Design review of a nanobody against an Hpt domain-containing protein

The starting design was a 124-residue nanobody, modelled with all three CDR loops against a helical face of an Hpt domain-containing protein from Alphaproteobacteria. Every structure and every statement about binding here comes from computation, not measurement.

Target sequence: MIDWSRVIELRAEVGAEDFDEVIELFLEEVGEVIDRLQQGPDPENLEQDLHFLKGSALSLGFKTFSVLCQDGERKSAQGLAETVNVEQIVTEFDASKTVFLSEVKQRIAA

Starting design: QVQLVETGGGLVQPGGSLRLSCAASGFTSGFIFMGWARQVPGKGLEWVSYILLKRYIYYQSSVKGRFTISRDNAKSTVYLQMNSLKPEDTAVYYCARLDVYEDSDGDPSLVDYWGQGTQVTVSS

A model of the two together, with the target as the first chain:
């Protein structure tokens, strides 16, 4: 679900002092896109949104979520945006976020 | 075919300005991380500035307030505006991008791309 080695690497890249701010900004930016998808996906923007979610999720170690975003991005690129399981994507984000927030302090202390 | 092309380097007097550009080609998607590192003689490679996610911007403390990073997503280009240049800024400046590729299992994975570098020399 979460690639904790990537999370530790990200913390080293941005610095421990800035890490909490980066996480907050990440969850806010990704959360804004997720909220928009829940309200009703726009087929014309879905590929672009899933591409952003995929890259952002990989950068923060949300591996399972990023795979779902890639699958949805591929479908959208093929003109099959209406077949994308947005509910599954939103559900996986919420699950990944819950795990991340509950474990991050323990994982970065190791 | 993925390429990063840096332009805008050169020789400038102290206090002068340069604007570096990094144009990405061969990529099919937008940026998730892109920025500038520099190789200062005798000091190794160090990050100067980068953009992460939509809006997180990092500046090294020695350049903060003098350098500005920006991007033009329509042109797939990242810029570094360098003002009030000092001799200490003399370095080879490299553009770097973190991107996504599909691994052998079909899963998304991260990969680093680097340009060939552009020389910036600040000297009277």
């Amino acid at each position: 679900m979460i690639d904790w080695s990537r999370v530790i690497e990200l913390r080293a890249e941005v610095g421990a002092e800035d890490f909490d701010e980066v996480i907050e900004l990440f969850l806010e930016e990704v959360g804004e896109v997720i909220d928009r998808l829940q309200q009703g996906p726009d087929p014309e923007n879905l590929e672009q949104d899933l591409h952003f979610l995929k890259g952002s999720a990989l950068s923060l170690g949300f591996k399972t979520f990023s795979v779902l975003c890639q699958d949805g991005e591929r479908k959208s690129a093929q003109g099959l945006a209406e077949t994308v399981n947005v509910e599954q994507i939103v559900t996986e984000f919420d699950a990944s976020k819950t795990v991340f927030l509950s474990e991050v302090k323990q994982r970065i202390a190791a | 075919q993925v390429q990063l092309v840096e332009t805008g380097g050169g020789l400038v007097q102290p206090g002068g300005s340069l604007r570096l550009s990094c144009a990405a080609s061969g990529f099919t998607s937008g940026f998730i991380f892109m920025g500038w590192a520099r190789q200062v003689p005798g000091k190794g490679l160090e990050w100067v500035s980068y953009i992460l996610l939509k809006r997180y911007i990092y500046y090294q403390s020695s350049v903060k307030g003098r350098f500005t990073i920006s991007r033009d997503n329509a042109k797939s280009t990242v810029y570094l505006q360098m003002n009030s240049l000092k001799p200490e800024d003399t370095a080879v400046y490299y553009c770097a991008r973190l991107d996504v590729y599909e691994d052998s299992d079909g899963d998304p994975s991260l990969v680093d791309y680097w340009g060939q570098g552009t020389q910036v020399t600040v000297s009277s």

Numbering runs sequentially along each chain and follows no antibody scheme. In CDR1, Ile32 rested on target Gly55. In CDR2, Leu53 lay against target Phe26 and Ser56, Lys54 against target Phe52, and Tyr56 against target Val22. CDR3 placed Val100 and Leu110 around target Leu58, laid Pro108 across target Ser66, Val67 and Gln70, and paired Glu102 with target Arg74. Each variant was made from the best design so far, called the template.

The interaction made by the Leu110→Tyr variant lost predicted strength against the template. The leucine had fitted against target Arg6 and Leu58, whereas the tyrosine variant could not be placed reliably. A larger, rigid ring may not suit that spot.

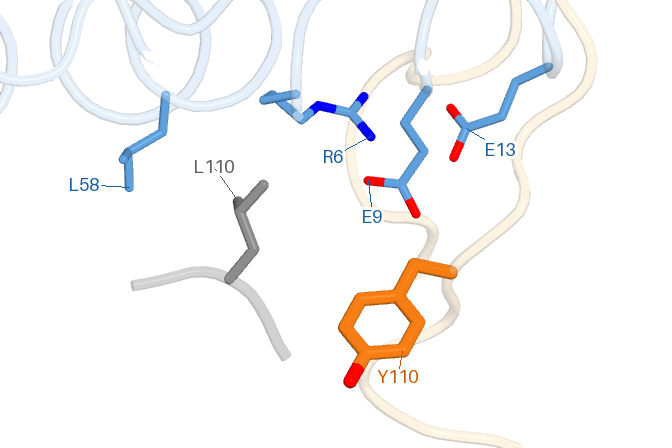
Leu110→Tyr laid onto the template's pose, with the old side chain gray, the new one orange, and target Arg6, Glu9, Glu13 and Leu58 blue. Here and below, any dashes link polar atoms that lie close in one sampled model; the text goes by what most predictions agree on, which may be fewer bonds.

With Asp107→His in CDR3, modelled binding was compromised. The aspartate had only grazed target Val67 and Gln70, yet the histidine left the binding position uncertain. Losing the negative charge may have mattered more than those light contacts suggested.

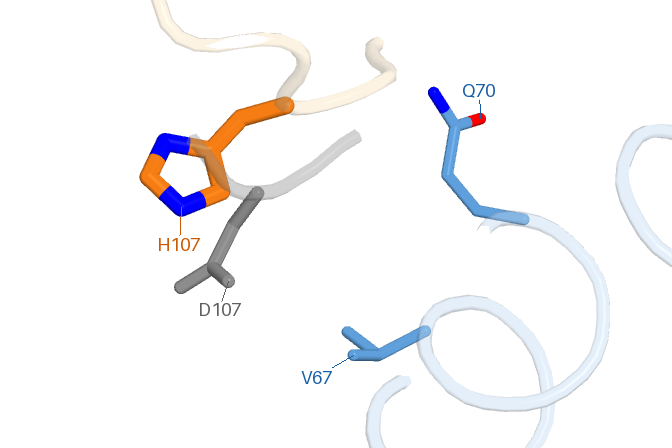
Asp107→His beside target Val67 and Gln70.

In the presence of Ser29→Lys and Gly30→Ala in CDR1, predicted binding appeared diminished. Ser29 had brushed target His51, and Gly30 had no lasting partner. No dependable complex emerged, and either the long, charged lysine or the loss of glycine's flexibility could have been responsible.

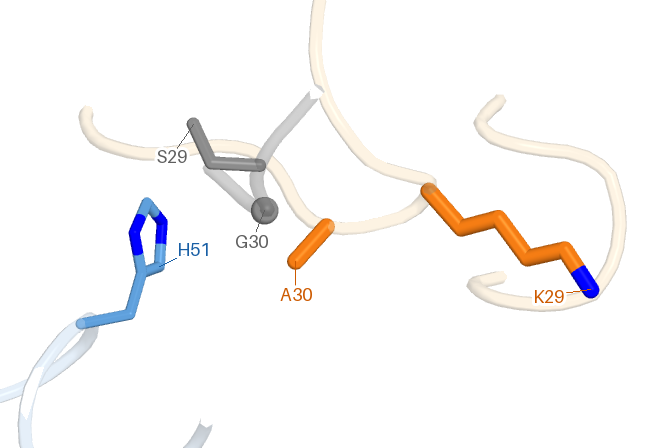
Ser29→Lys and Gly30→Ala laid onto the template's pose near target His51.

The Asp107→Glu variant was predicted to bind more strongly and became the template. Glutamate kept the charge and reached toward target Lys63, but only skimmed it, along with Val67 and Gln70. New packing appeared in CDR2, where Leu52, Leu53 and Tyr56 met target Leu25, Phe52 and Glu21 respectively. The benefit may have come from a small resettling of the whole binder.

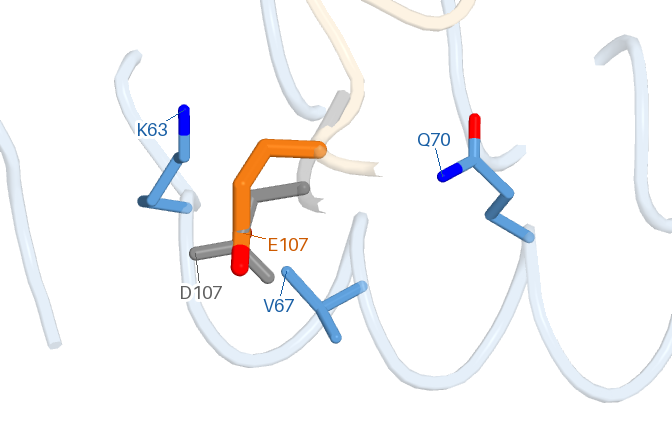
Asp107→Glu with target Lys63, Val67 and Gln70.

Under Glu102→Lys, the computed interface became far weaker. The glutamate had leaned on target Gln70 and formed a salt bridge with target Arg74, while the variant found no convincing position. Reversing the charge probably turned attraction into repulsion.

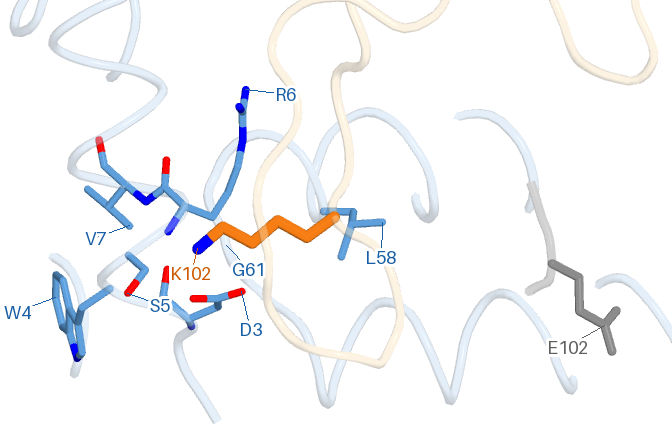
Glu102→Lys laid onto the template's pose, with target residues including Trp4, Arg6 and Leu58.

Swapped into the template, Phe33→Trp severely impaired predicted binding. This CDR1 phenylalanine had made no steady contact, and the variant had no trustworthy placement, so the contacts did not explain the loss.

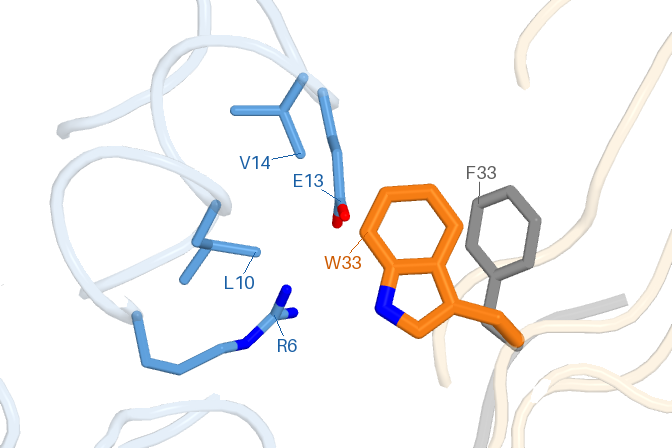
Phe33→Trp near target Arg6, Leu10, Glu13 and Val14.

The modelled interaction of the Ser29→Pro variant lost strength. In this template the serine touched and hydrogen-bonded to target His51. Proline, which has no hydroxyl, did neither. Binder Thr28 moved against the histidine instead, apparently without making up the difference, and binder Leu52 left target Leu25.

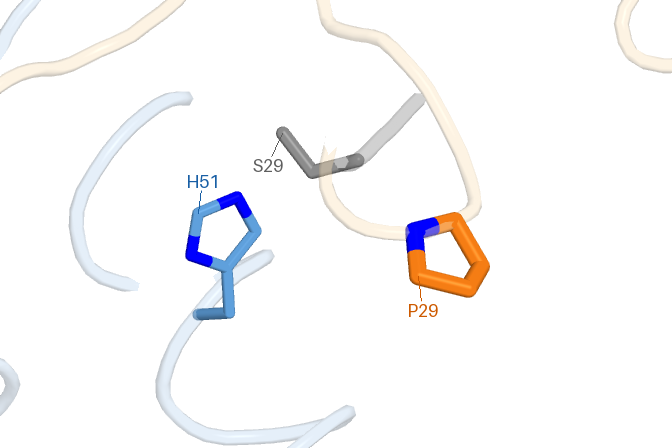
Ser29→Pro beside target His51.

With Lys54→Arg and Asp112→Trp together, predicted binding improved, and both swaps were carried forward. The arginine kept the lysine's contact with target Phe52 and added salt bridges to target Glu29 and Glu32, plus a backbone hydrogen bond with Glu29, despite lying near target Arg36. In CDR3, where the aspartate had no steady partner, the tryptophan lay against target Glu13 and hydrogen-bonded to it. Both plausibly suited these acidic patches, but this variant could not apportion the credit. Binder Glu102 also gained a salt bridge with target Lys54.

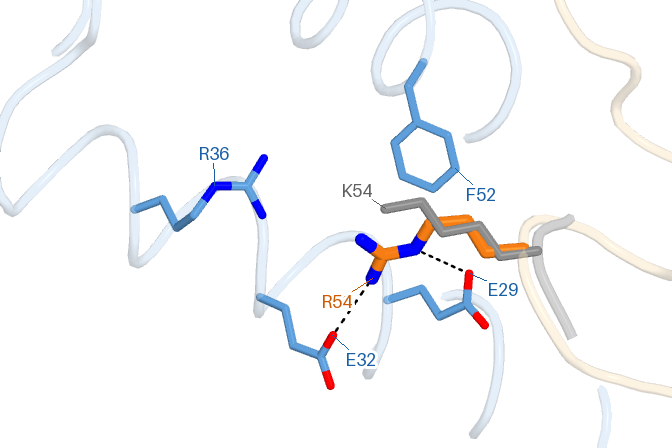
Binder Lys54→Arg among target Glu29, Glu32, Arg36 and Phe52.

In the presence of Glu102→Arg, computed binding appeared greatly diminished. The glutamate had been pairing with target Lys54 and hydrogen-bonding to target Gln70, and the arginine variant could not be docked with confidence. As with lysine, a positive charge seemed unwelcome near target Lys54 and Arg74.

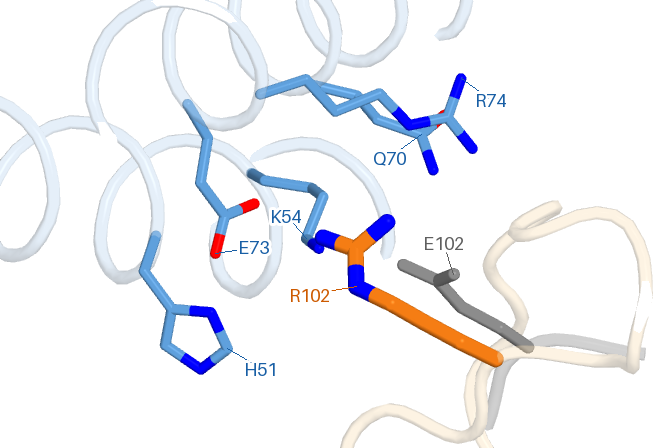
Glu102→Arg laid onto the template's pose, with target His51, Lys54, Gln70, Glu73 and Arg74.

The Trp112→Lys variant was expected to bind less strongly. Lysine formed a salt bridge with target Glu13 in place of the tryptophan's packing and hydrogen bond, and binder Ser29 lost its hold on target His51. A broad ring that also donates a hydrogen bond seemed worth more here than a charge pair.

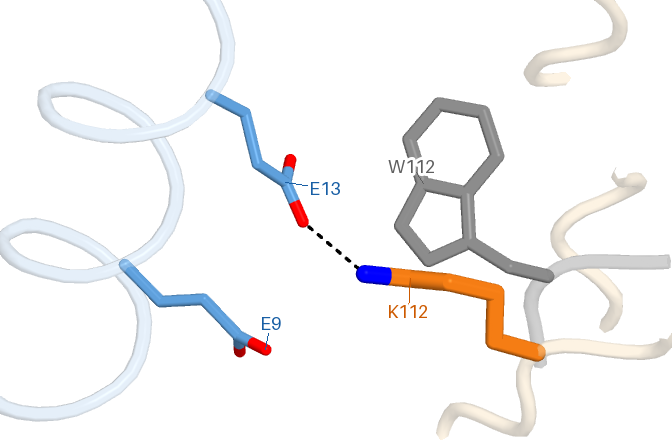
Trp112→Lys near target Glu9 and Glu13.

Under Tyr56→Phe and Leu110→Phe, the predicted interface became much weaker. Without its hydroxyl, the ring at 56 shifted from target Leu25 to Asp18 and Val22, while Phe110 kept the leucine's partners, target Arg6, Leu58 and Ser59. Binder Arg55 lost its salt bridge to target Glu32, and framework Trp47 lost its hydrogen bond to the backbone of target Glu13. Either swap could have disturbed the fit.

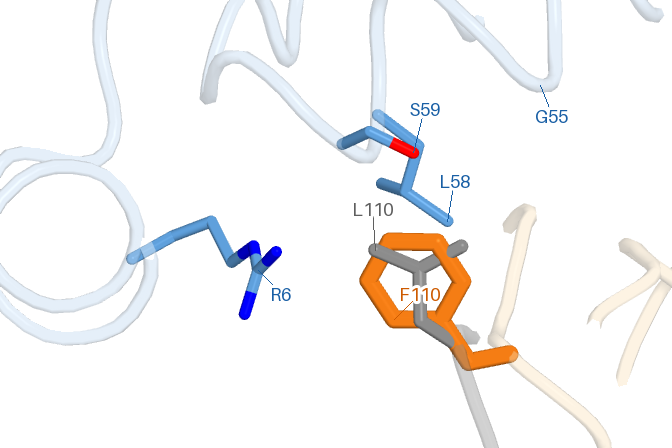
Leu110→Phe with target Arg6, Gly55, Leu58 and Ser59.

Swapped in together, Arg54→Ser and Arg55→Gly sharply impaired modelled binding. Between them, the arginines had formed salt bridges with target Glu29 and Glu32 and covered target Phe52. Without them no reliable arrangement emerged, probably because short, neutral residues could neither reach nor complement that acidic patch.

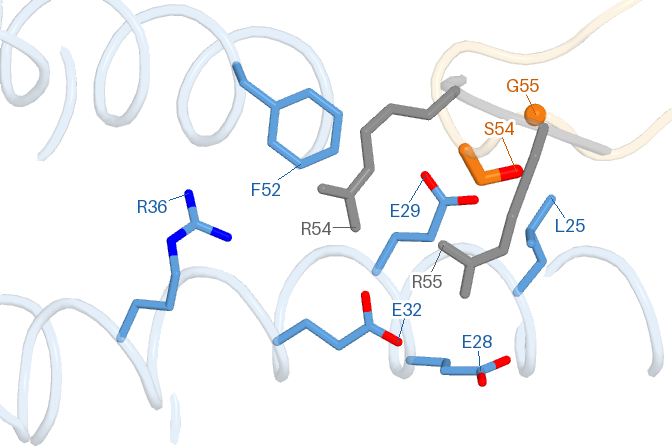
Arg54→Ser and Arg55→Gly laid onto the template's pose, with target residues including Glu28, Glu29, Glu32 and Phe52.

The interaction made by the Pro108→Met variant gained predicted strength, making it the new template. Proline had by then been touching target Leu58 and Gln70. Methionine kept both and added target Lys54, Ser66 and Val67, suggesting that a long, flexible, nonpolar side chain filled this surface better. Binder Leu53 also regained target Ser56, although binder Gly106 gave up a backbone hydrogen bond to target Arg74.

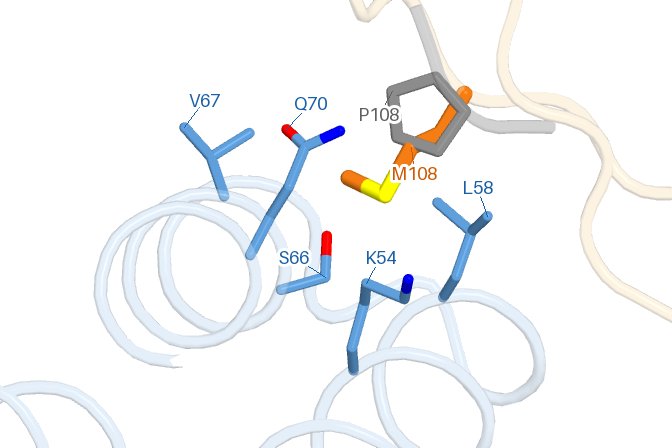
Pro108→Met among target Lys54, Leu58, Ser66, Val67 and Gln70.

With Ser109→Thr in CDR3, predicted binding was essentially untouched, and the swap was not kept. Both residues only brushed target Leu58, so the extra methyl group apparently had little to engage.

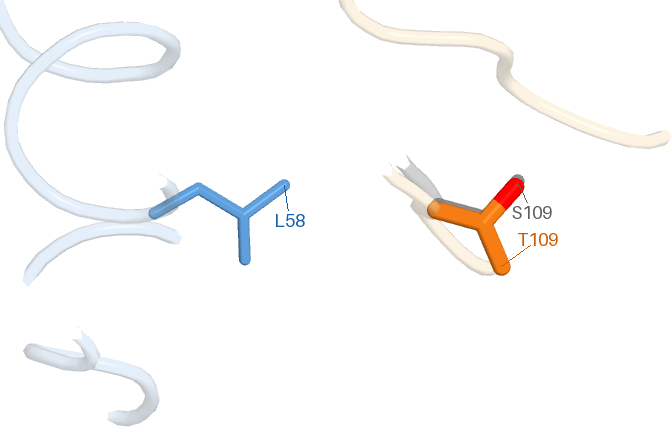
Ser109→Thr beside target Leu58.

In the presence of Phe33→Trp and Ser109→Thr, modelled binding appeared largely unaffected, and the template stayed. Thr109 again skimmed target Leu58, while Trp33, unlike the phenylalanine, reached target Glu13 and Val14. The same tryptophan had been very costly in an earlier template, so its effect seemed to depend on the surrounding sequence.

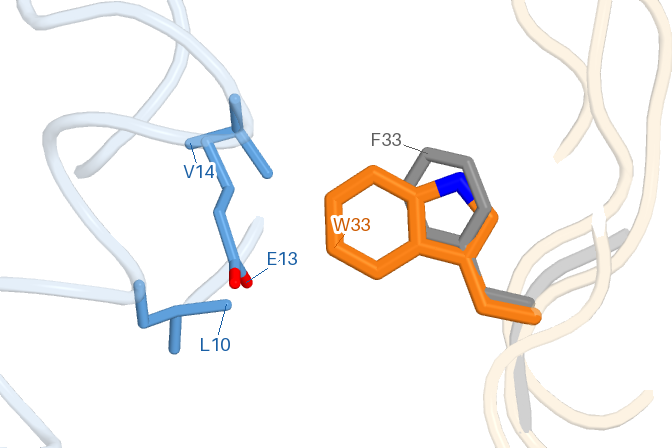
Phe33→Trp with target Leu10, Glu13 and Val14.

The Trp112→Asn variant was predicted to bind less strongly. Asparagine lost both the packing and the hydrogen bond with target Glu13, and binder Trp47 let go of that residue's backbone. Together with the lysine result, this suggested that the large ring itself mattered.

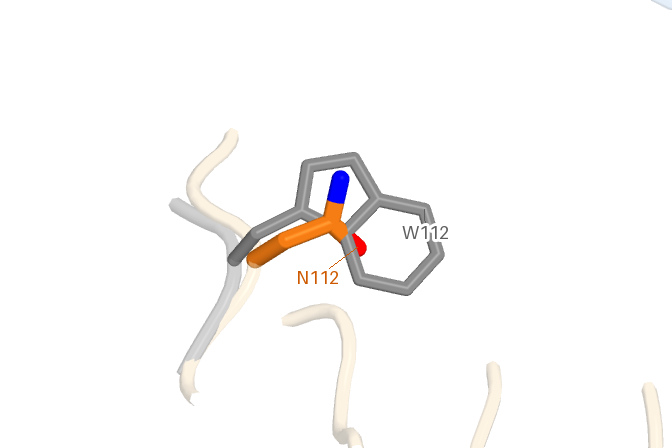
Trp112→Asn, with the template laid onto the variant's pose.

The best design carried Lys54→Arg, Asp107→Glu, Pro108→Met and Asp112→Trp. It was predicted to bind far better than the start, with moderate confidence in its modelled interface.

Final design: QVQLVETGGGLVQPGGSLRLSCAASGFTSGFIFMGWARQVPGKGLEWVSYILLRRYIYYQSSVKGRFTISRDNAKSTVYLQMNSLKPEDTAVYYCARLDVYEDSDGEMSLVWYWGQGTQVTVSS

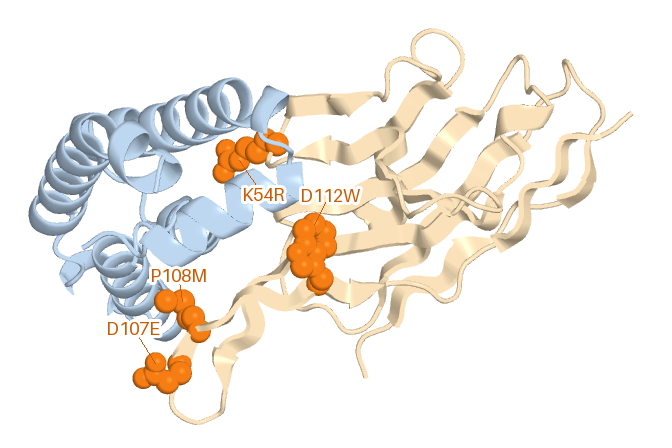
The final complex, with the target pale blue, the binder pale orange, and side chains that differ from the start as orange spheres.

The predictions favored a binder with matched charges around a nonpolar center. In CDR2, that meant arginines at 54 and 55 facing target Glu28, Glu29 and Glu32, with Leu52 and Leu53 covering the hydrophobic patch around target Phe26. In CDR3, it meant glutamate at 102 near target Lys54 and Arg74, glutamate at 107, methionine at 108 and leucine at 110 around target Leu58, and tryptophan at 112 against target Glu13. In CDR1, serine at 29 offered a hydrogen bond to target His51.

The predictions weighed most heavily against a positive charge at binder position 102, removing both CDR2 arginines, and placing phenylalanines at 56 and 110 together. They also disfavored tyrosine at 110, histidine at 107, proline at 29, and lysine or asparagine at 112. Tryptophan at 33 was neutral at best, and threonine at 109 made little difference.